# Side chains at the interface of a minibinder and a Lactobacillus peptidylprolyl isomerase

The target was a peptidylprolyl isomerase from Lactobacillus.

Target sequence: MAKAVFWMKNGAKIVLDLLPDAAPNTCASFVWTVKHHIYDGHAIQRIVPGKWVDLSYNAFGKKEAKYLLPNEFDLHPDLAPVPVTAGTACMGGYDELGLAGCEVFFPLTDQPQLTGTYPVFAKIVSGFDEIERLGQVQTRPVTDFPYDGVEVNEPAIPQVIDKVTLEPADFTLPAPVRMTHGQVPLTWQ

Starting minibinder: VKALLSRAENREFFIPAIARRLEARRGRLKAGEASPEETLERVERMPQAEFDAYVDELMRHFI

Here is the predicted structure of the unmutated complex.
């Protein structure tokens, strides 16, 4: 089974088993982002205590990461969604639209209301202590966020992903189907 | 590049997403408001510029 390893700047590792059969286009997009170094040196942008760790809300500040995906379950209506639970990795969606991009989040608790809309593309197999630690870091509110009524808490001390690697290193998937023309979230501007 | 969608192809993927959002919000409708089915039919017929403005408004929501 193909794995992804998040190498945290603090020396911790988060290891994922990829689930390409459960979310083929979302996994393809994630593999593409790993191979294109999208996560390298990125400071995690958002912690929602008791809910999730949100790696980015602005496509990692990288032009090449500013794309949406068609909803996985519209592309593949025969797939059974993997439940959104603690110990999974999911791709962010925009409300009930469910148009994933590359903005990975890690649920800290089970989020059944997201199942069937937000695709789970991986399961965490080690590094649970690091996920728990991330959920508990000291934060400060982001006060100039462009949407009203959204809880955005930024780590007070940067929590940095050094890099993400694949195992095997040459693991590959077909290129993802990507929506690169048209409307994008306000946070990407 | 065959993995990148055009504006017309993007619309084909927005339509099911819009349908899902309309259905999720059905319980918020008041008497006299258009049904999800009526709204989706109107959205499906919109000229592209009008469709783009509609999607821009929907994309103003974040969780």
């Amino acid at each position: 089974m193909a794995k992804a390893v998040f190498w945290m700047k603090n020396g911790a590792k988060i290891v994922l088993d990829l689930l390409p059969d459960a979310a083929p286009n979302t996994c393809a997009s994630f593999v593409w982002t790993v191979k294109h170094h999208i996560y390298d040196g990125h400071a995690i942008q958002r912690i929602v205590p008791g809910k999730w760790v949100d790696l980015s809300y602005n496509a990692f500040g990288k032009k090449e990461a500013k794309y949406l995906l068609p909803n996985e379950f519209d592309l593949h209506p025969d797939l059974a969604p993997v439940p959104v639970t603690a110990g999974t990795a999911c791709m962010g969606g925009y409300d009930e639209l469910g148009l994933a991009g590359c903005e990975v989040f890690f649920p800290l608790t089970d989020q059944p209301q997201l199942t069937g809309t937000y695709p789970v593309f991986a399961k965490i197999v080690s590094g649970f202590d690091e996920i728990e630690r991330l959920g508990q870091v000291q934060t400060r509110p982001v006060t100039d966020f462009p949407y009203d009524g959204v809880e955005v808490n930024e780590p007070a001390i940067p929590q940095v992903i050094d890099k993400v690697t694949l195992e095997p290193a040459d693991f590959t998937l077909p290129a993802p189907v990507r929506m690169t023309h048209g409307q994008v979230p306000l946070t990407w501007q | 590049v065959k993995a990148l969608l055009s504006r017309a192809e993007n619309r084909e993927f927005f339509i099911p997403a819009i349908a899902r959002r309309l259905e999720a919000r059905r319980g918020r409708l008041k008497a006299g408001e258009a049904s999800p089915e009526e709204t989706l039919e109107r959205v499906e017929r919109m000229p592209q510029a009008e469709f783009d403005a509609y999607v821009d408004e929907l994309m103003r929501h974040f969780i």

Every structure and every effect on binding described here was computed, not measured.

## The N-terminal loop and first helix

The first step changed Asn10 to Phe in the binder's first helix. The asparagine lay against target Met179 and hydrogen-bonded to the backbone of His181. One would expect this variant to bind far more weakly than the starting design. It could not be placed reliably on the target, perhaps because the ring did not fit that arrangement.

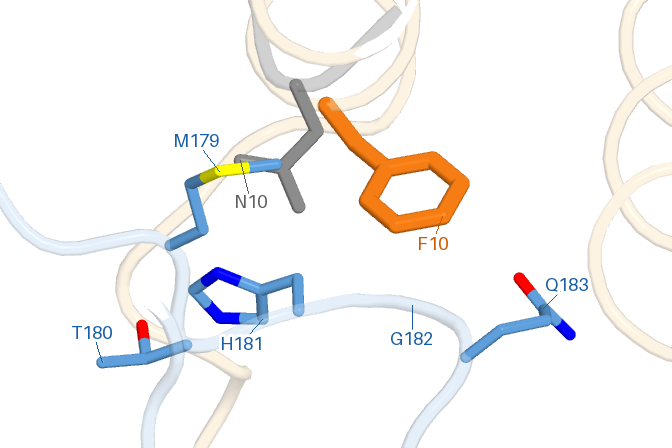
Asn10 to Phe, overlaid on the earlier pose, with the old side chain gray, the new one orange and target Met179 through Gln183 blue. The close-ups each come from a single predicted structure, whose polar contacts are dashed; a bond that most other predictions lack is treated as absent in the text.

Next came Leu4 to Glu in the binder's N-terminal loop, where leucine rested on target Arg178 and Thr180. Think of this as a predicted upgrade to binding. Glutamate formed a salt bridge with Arg178 and a hydrogen bond with Thr180, probably a better match for those polar neighbours. This variant became the current lead.

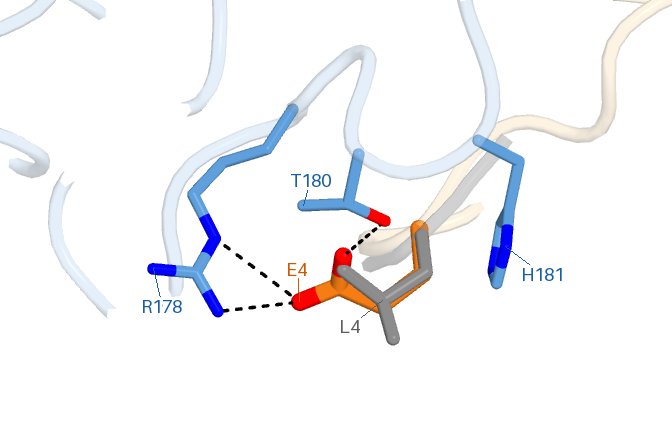
Leu4 to Glu beside target Arg178, Thr180 and His181.

Arg21 to Tyr replaced a first-helix residue that paired with target Asp95 and leaned on Glu96 and Leu97. By prediction, the mutant should bind more avidly than the current lead. Tyrosine kept the Glu96 and Leu97 contacts without the salt bridge. Binder Phe14 gained target Leu97, while binder Arg20 lost its hydrogen bonds to the target backbone. Better nonpolar packing may have outweighed the polar losses, and Tyr21 was carried forward with Glu4.

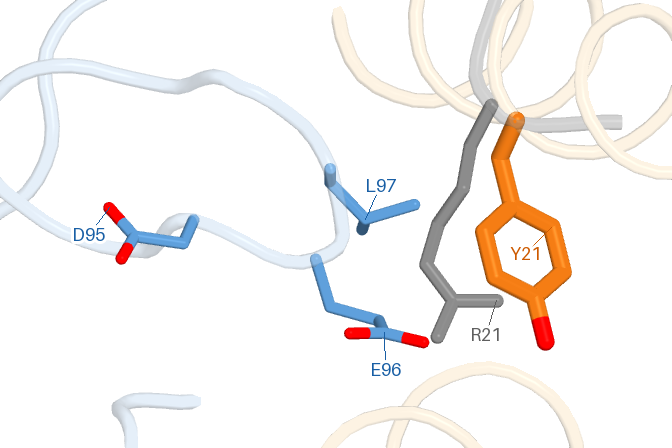
Arg21 to Tyr beside target Asp95, Glu96 and Leu97.

Asn10 to Phe was then tried in this background, where the asparagine touched only target Met179. One would expect much weaker binding than with the current lead. Again no dependable pose emerged. With no His181 hydrogen bond to lose this time, bulk seemed the likelier problem.

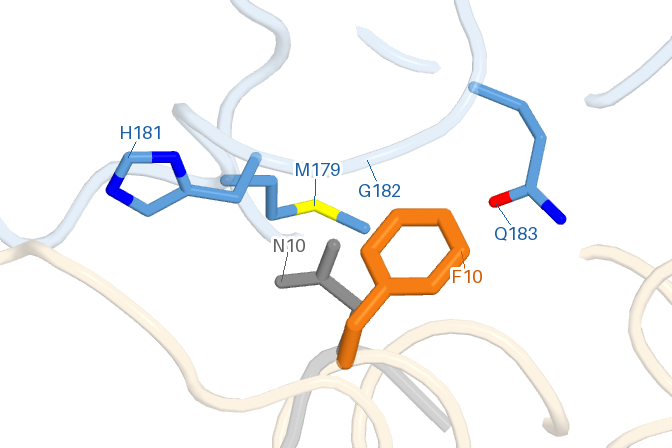
Asn10 to Phe, overlaid on the earlier pose near target Met179, His181 and Gln183.

Ala3 to Pro altered a loop residue whose backbone hydrogen-bonded to that of target Arg178. Think of it as a large downgrade in modelled binding. Proline found no lasting contact, the binder shifted, and its Leu5 also lost a backbone bond to Arg178. Proline lacks an amide hydrogen and constrains the chain, either of which could have upset this strand-like pairing.

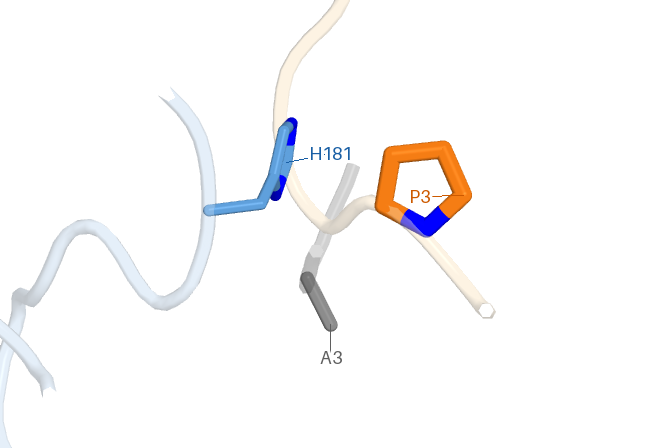
Ala3 to Pro near target His181, with the old binder overlaid on the new pose.

## The third helix and C-terminal tail

Phe62 to Arg changed a tail residue with no persistent target contact in the current lead. The mutant should bind less avidly, according to the prediction. Yet arginine reached target Tyr94 and Tyr147, formed a salt bridge with Glu103 and hydrogen-bonded to Thr187. These gains did not explain the result.

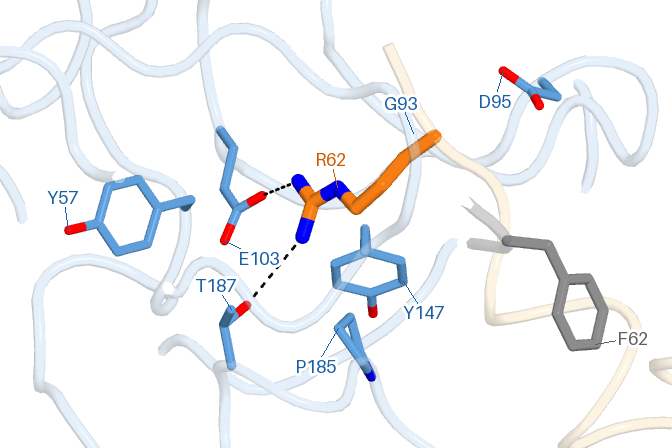
Phe62 to Arg near target Glu103, Tyr147 and Thr187, with the old binder overlaid on the new pose.

In the third helix, Leu58 to Arg replaced a residue whose backbone hydrogen-bonded to target Tyr94. One would expect this variant to bind more weakly than the current lead. Arginine lay against target Leu97, the Tyr94 bond disappeared, and binder Ala3 lost its bond to target Arg178. A charge may have been poorly suited beside the nonpolar Leu97.

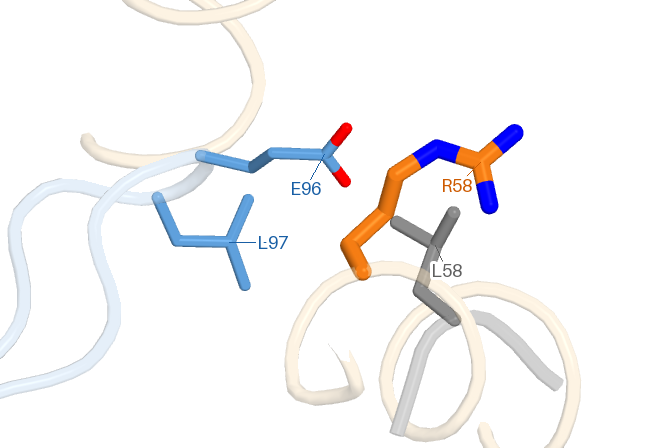
Leu58 to Arg beside target Glu96 and Leu97.

Phe62 to Trp put a larger ring at the unengaged tail position. Think of this as a computed downgrade to binding. Tryptophan touched target Tyr57, Tyr147 and Val150, so once more added contacts brought no benefit, for no evident reason.

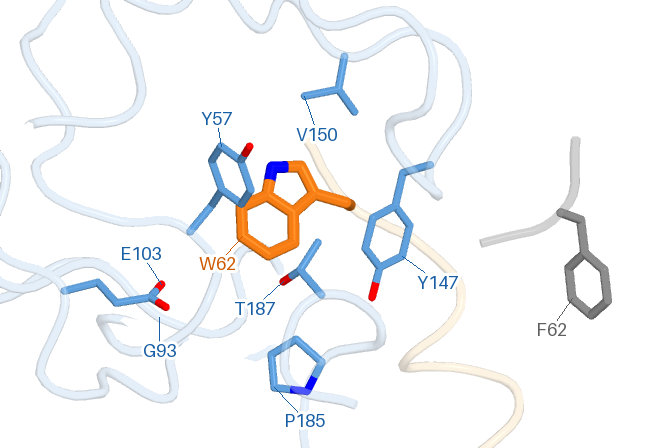
Phe62 to Trp near target Tyr57, Tyr147 and Val150, with the old binder overlaid on the new pose.

Asp56 to Leu changed a third-helix residue that touched and hydrogen-bonded to target Gln183. As modelled, the mutant should bind less avidly than the current lead. Leucine spread over target Gln183, Pro185 and Leu186 without that bond, while the first helix lost contacts with target Leu99 and Asp74. The new packing apparently did not repay those losses.

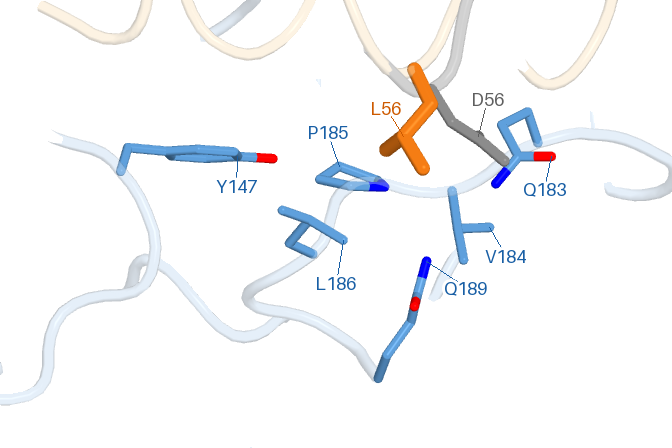
Asp56 to Leu near target Gln183, Pro185 and Leu186, with the old binder overlaid on the new pose.

## Backbone contacts with target Arg178 and Gln183

Ala3 to Gln returned to the loop residue paired with the backbone of target Arg178. One would expect far weaker binding than with the current lead. Glutamine only grazed target Ala175, Pro176 and Arg178, and binder Leu5 again lost its backbone bond. Since glutamine and proline both undid the pairing, the position probably needed a small residue with an ordinary backbone.

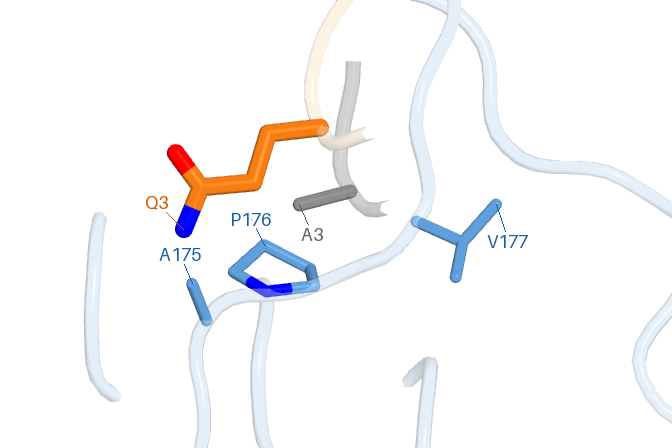
Ala3 to Gln beside target Ala175, Pro176 and Val177.

Asp52 to Asn removed a charge from the binder's third helix, at a residue whose backbone hydrogen-bonded to target Gln183. Think of it as a large predicted downgrade. Asparagine kept that bond and also lay against Gln183, so the local contacts offered no explanation. Farther away, binder Val1 and Leu5 left target Val177, and Leu5 lost its bond to Arg178, which may have mattered more.

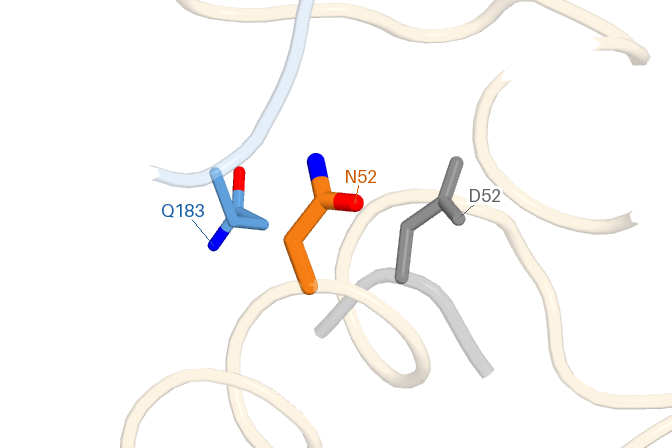
Asp52 to Asn beside target Gln183.

## The first helix against target Asp74 and Leu97

Ala17 to Leu enlarged a binder side chain nestled against target Leu97 and Leu99. The mutant should, by prediction, bind far less avidly than the current lead. No trustworthy placement was found, suggesting that the helix sat too close to the target here to accommodate leucine.

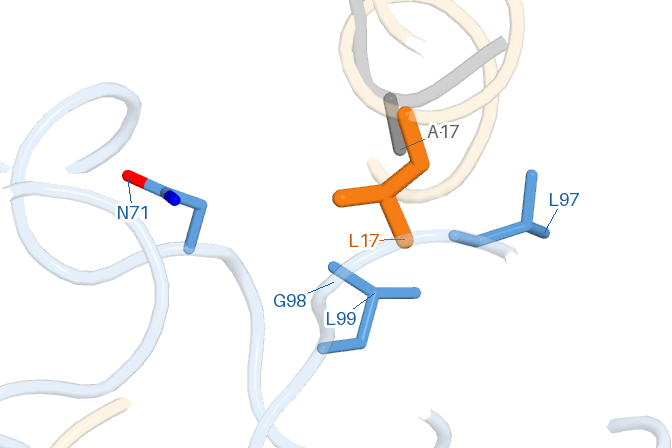
Ala17 to Leu, overlaid on the earlier pose near target Asn71, Leu97 and Leu99.

One turn along, Arg20 to Gln replaced the binder's salt-bridge partner for target Asp74. One would expect this variant to bind much more weakly than the current lead. Its position on the target was also uncertain. The shorter, neutral glutamine could not supply the charge pair, which likely helped anchor the helix.

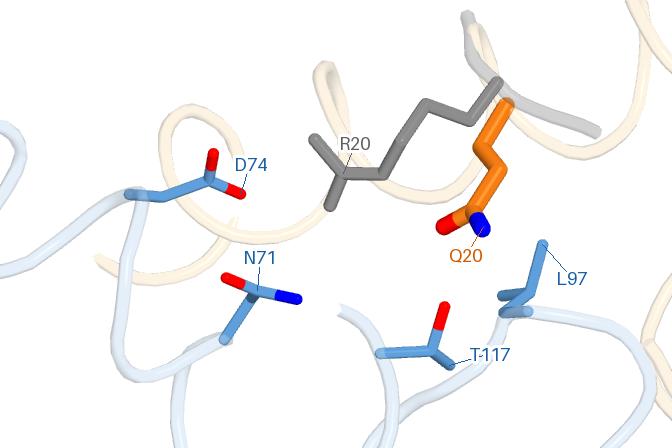
Arg20 to Gln, overlaid on the earlier pose near target Asn71, Asp74 and Leu97.

## The surfaces around target Pro70 and Tyr94

The next step combined Asn10 to Phe, Pro16 to Leu, Tyr21 to Arg and Phe62 to Arg. In the first helix, Asn10 had touched target Met179, Pro16 target Asp74, and Tyr21 target Glu96 and Leu97; in the tail, Phe62 had no stable partner. Think of the set as a predicted upgrade to binding. It became the current lead, with Glu4 retained.

The binder shifted, and Phe10 settled among target Leu68, Leu69, Pro70 and Met179, a nonpolar patch well suited to a ring. Leu16 and Arg21 kept their predecessors' contacts, while Arg62 lay against target Tyr57, Tyr94 and Tyr147 and paired with Glu103. Phe10 and Arg62 had each been unfavourable alone, so the new pose may have made room for them. Removing a helical proline might have helped too, but no single mutation could be credited.

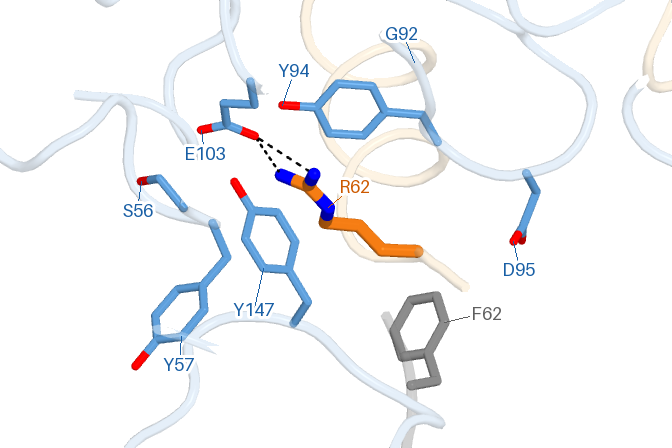
Phe62 to Arg near target Tyr57, Tyr94, Glu103 and Tyr147, with the old binder overlaid on the new pose.

Another step combined Glu4 to Ala, Phe13 to His, Leu16 to Arg and Met59 to Ile. Glu4 had paired with target Arg178. In the first helix, Phe13 covered target Pro70 and Leu75 and Leu16 touched target Asp74, while third-helix Met59 met target Leu68, Tyr94 and Pro185. As modelled, this mutant should bind far less avidly than the current lead.

Ala4 merely brushed the target, His13 kept only Pro70, Arg16 touched Asp74 without a salt bridge, and Ile59 contacted target Tyr94 and Trp188. Losing both a charge pair and nonpolar packing was a plausible cause, though the individual effects could not be separated.

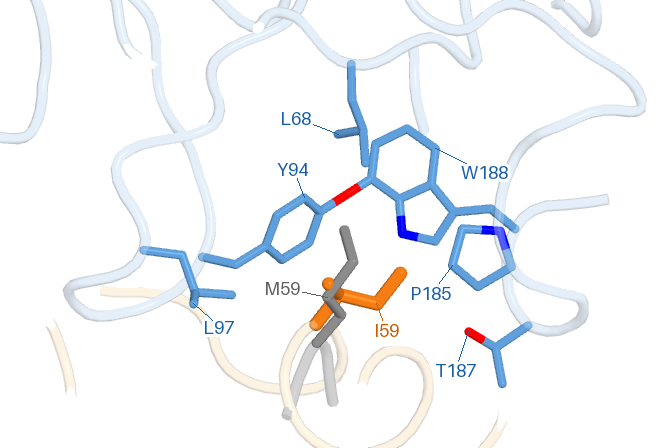
Met59 to Ile near target Leu68, Tyr94, Pro185 and Trp188.

Phe13 to Trp enlarged the binder ring lying on target Pro70 and Leu75. One would expect far weaker binding than with the current lead. Tryptophan kept Pro70 but traded Leu75 for the charged Asp74, and binder Phe10 lost target Leu68. The larger ring probably fitted this patch poorly and disturbed its neighbour.

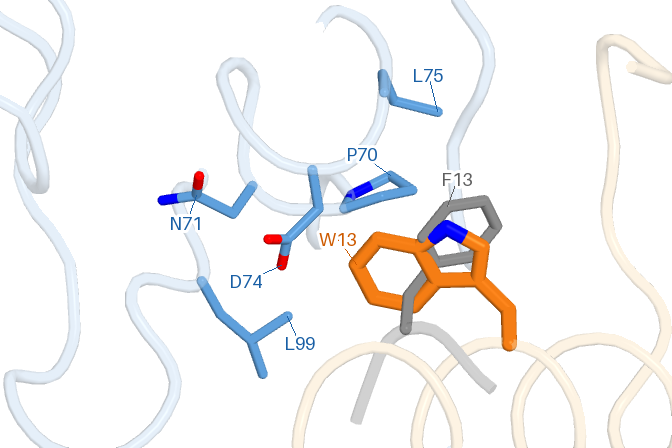
Phe13 to Trp beside target Pro70, Asp74 and Leu75.

## The interface as a whole

The best design carried Leu4 to Glu, Asn10 to Phe, Pro16 to Leu and Phe62 to Arg, with position 21 back at its original arginine. It was predicted to bind far better than the starting design, through a well-defined interface.

Final minibinder: VKAELSRAEFREFFILAIARRLEARRGRLKAGEASPEETLERVERMPQAEFDAYVDELMRHRI

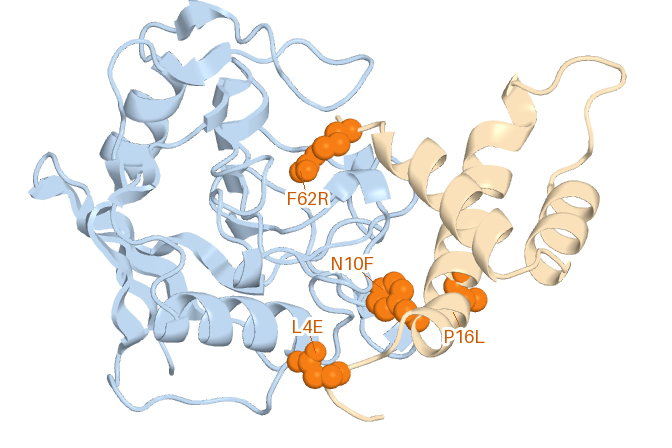
The final complex, with the target pale blue, the binder pale orange and side chains that differ from the start as orange spheres.

The predictions favoured an N-terminal loop paired with the backbone of target Arg178 through binder Ala3 and Leu5, with an acidic side chain at position 4. Along the first helix they favoured phenylalanine at 13 against target Pro70 and Leu75, a small residue at 17 against Leu97 and Leu99, and arginine at 20 for Asp74. Phenylalanine at 10 and arginine at 62 were favoured only as part of the set that included Leu16 and Arg21.

They disfavoured proline or glutamine at binder position 3, extra bulk at 13 or 17, and loss of the charge at 20. In the third helix and tail, they preferred keeping Asp52, Asp56 and Leu58 and avoiding tryptophan at 62. Extra contacts alone were a poor guide to predicted binding, especially when the loop's backbone pairing loosened in exchange.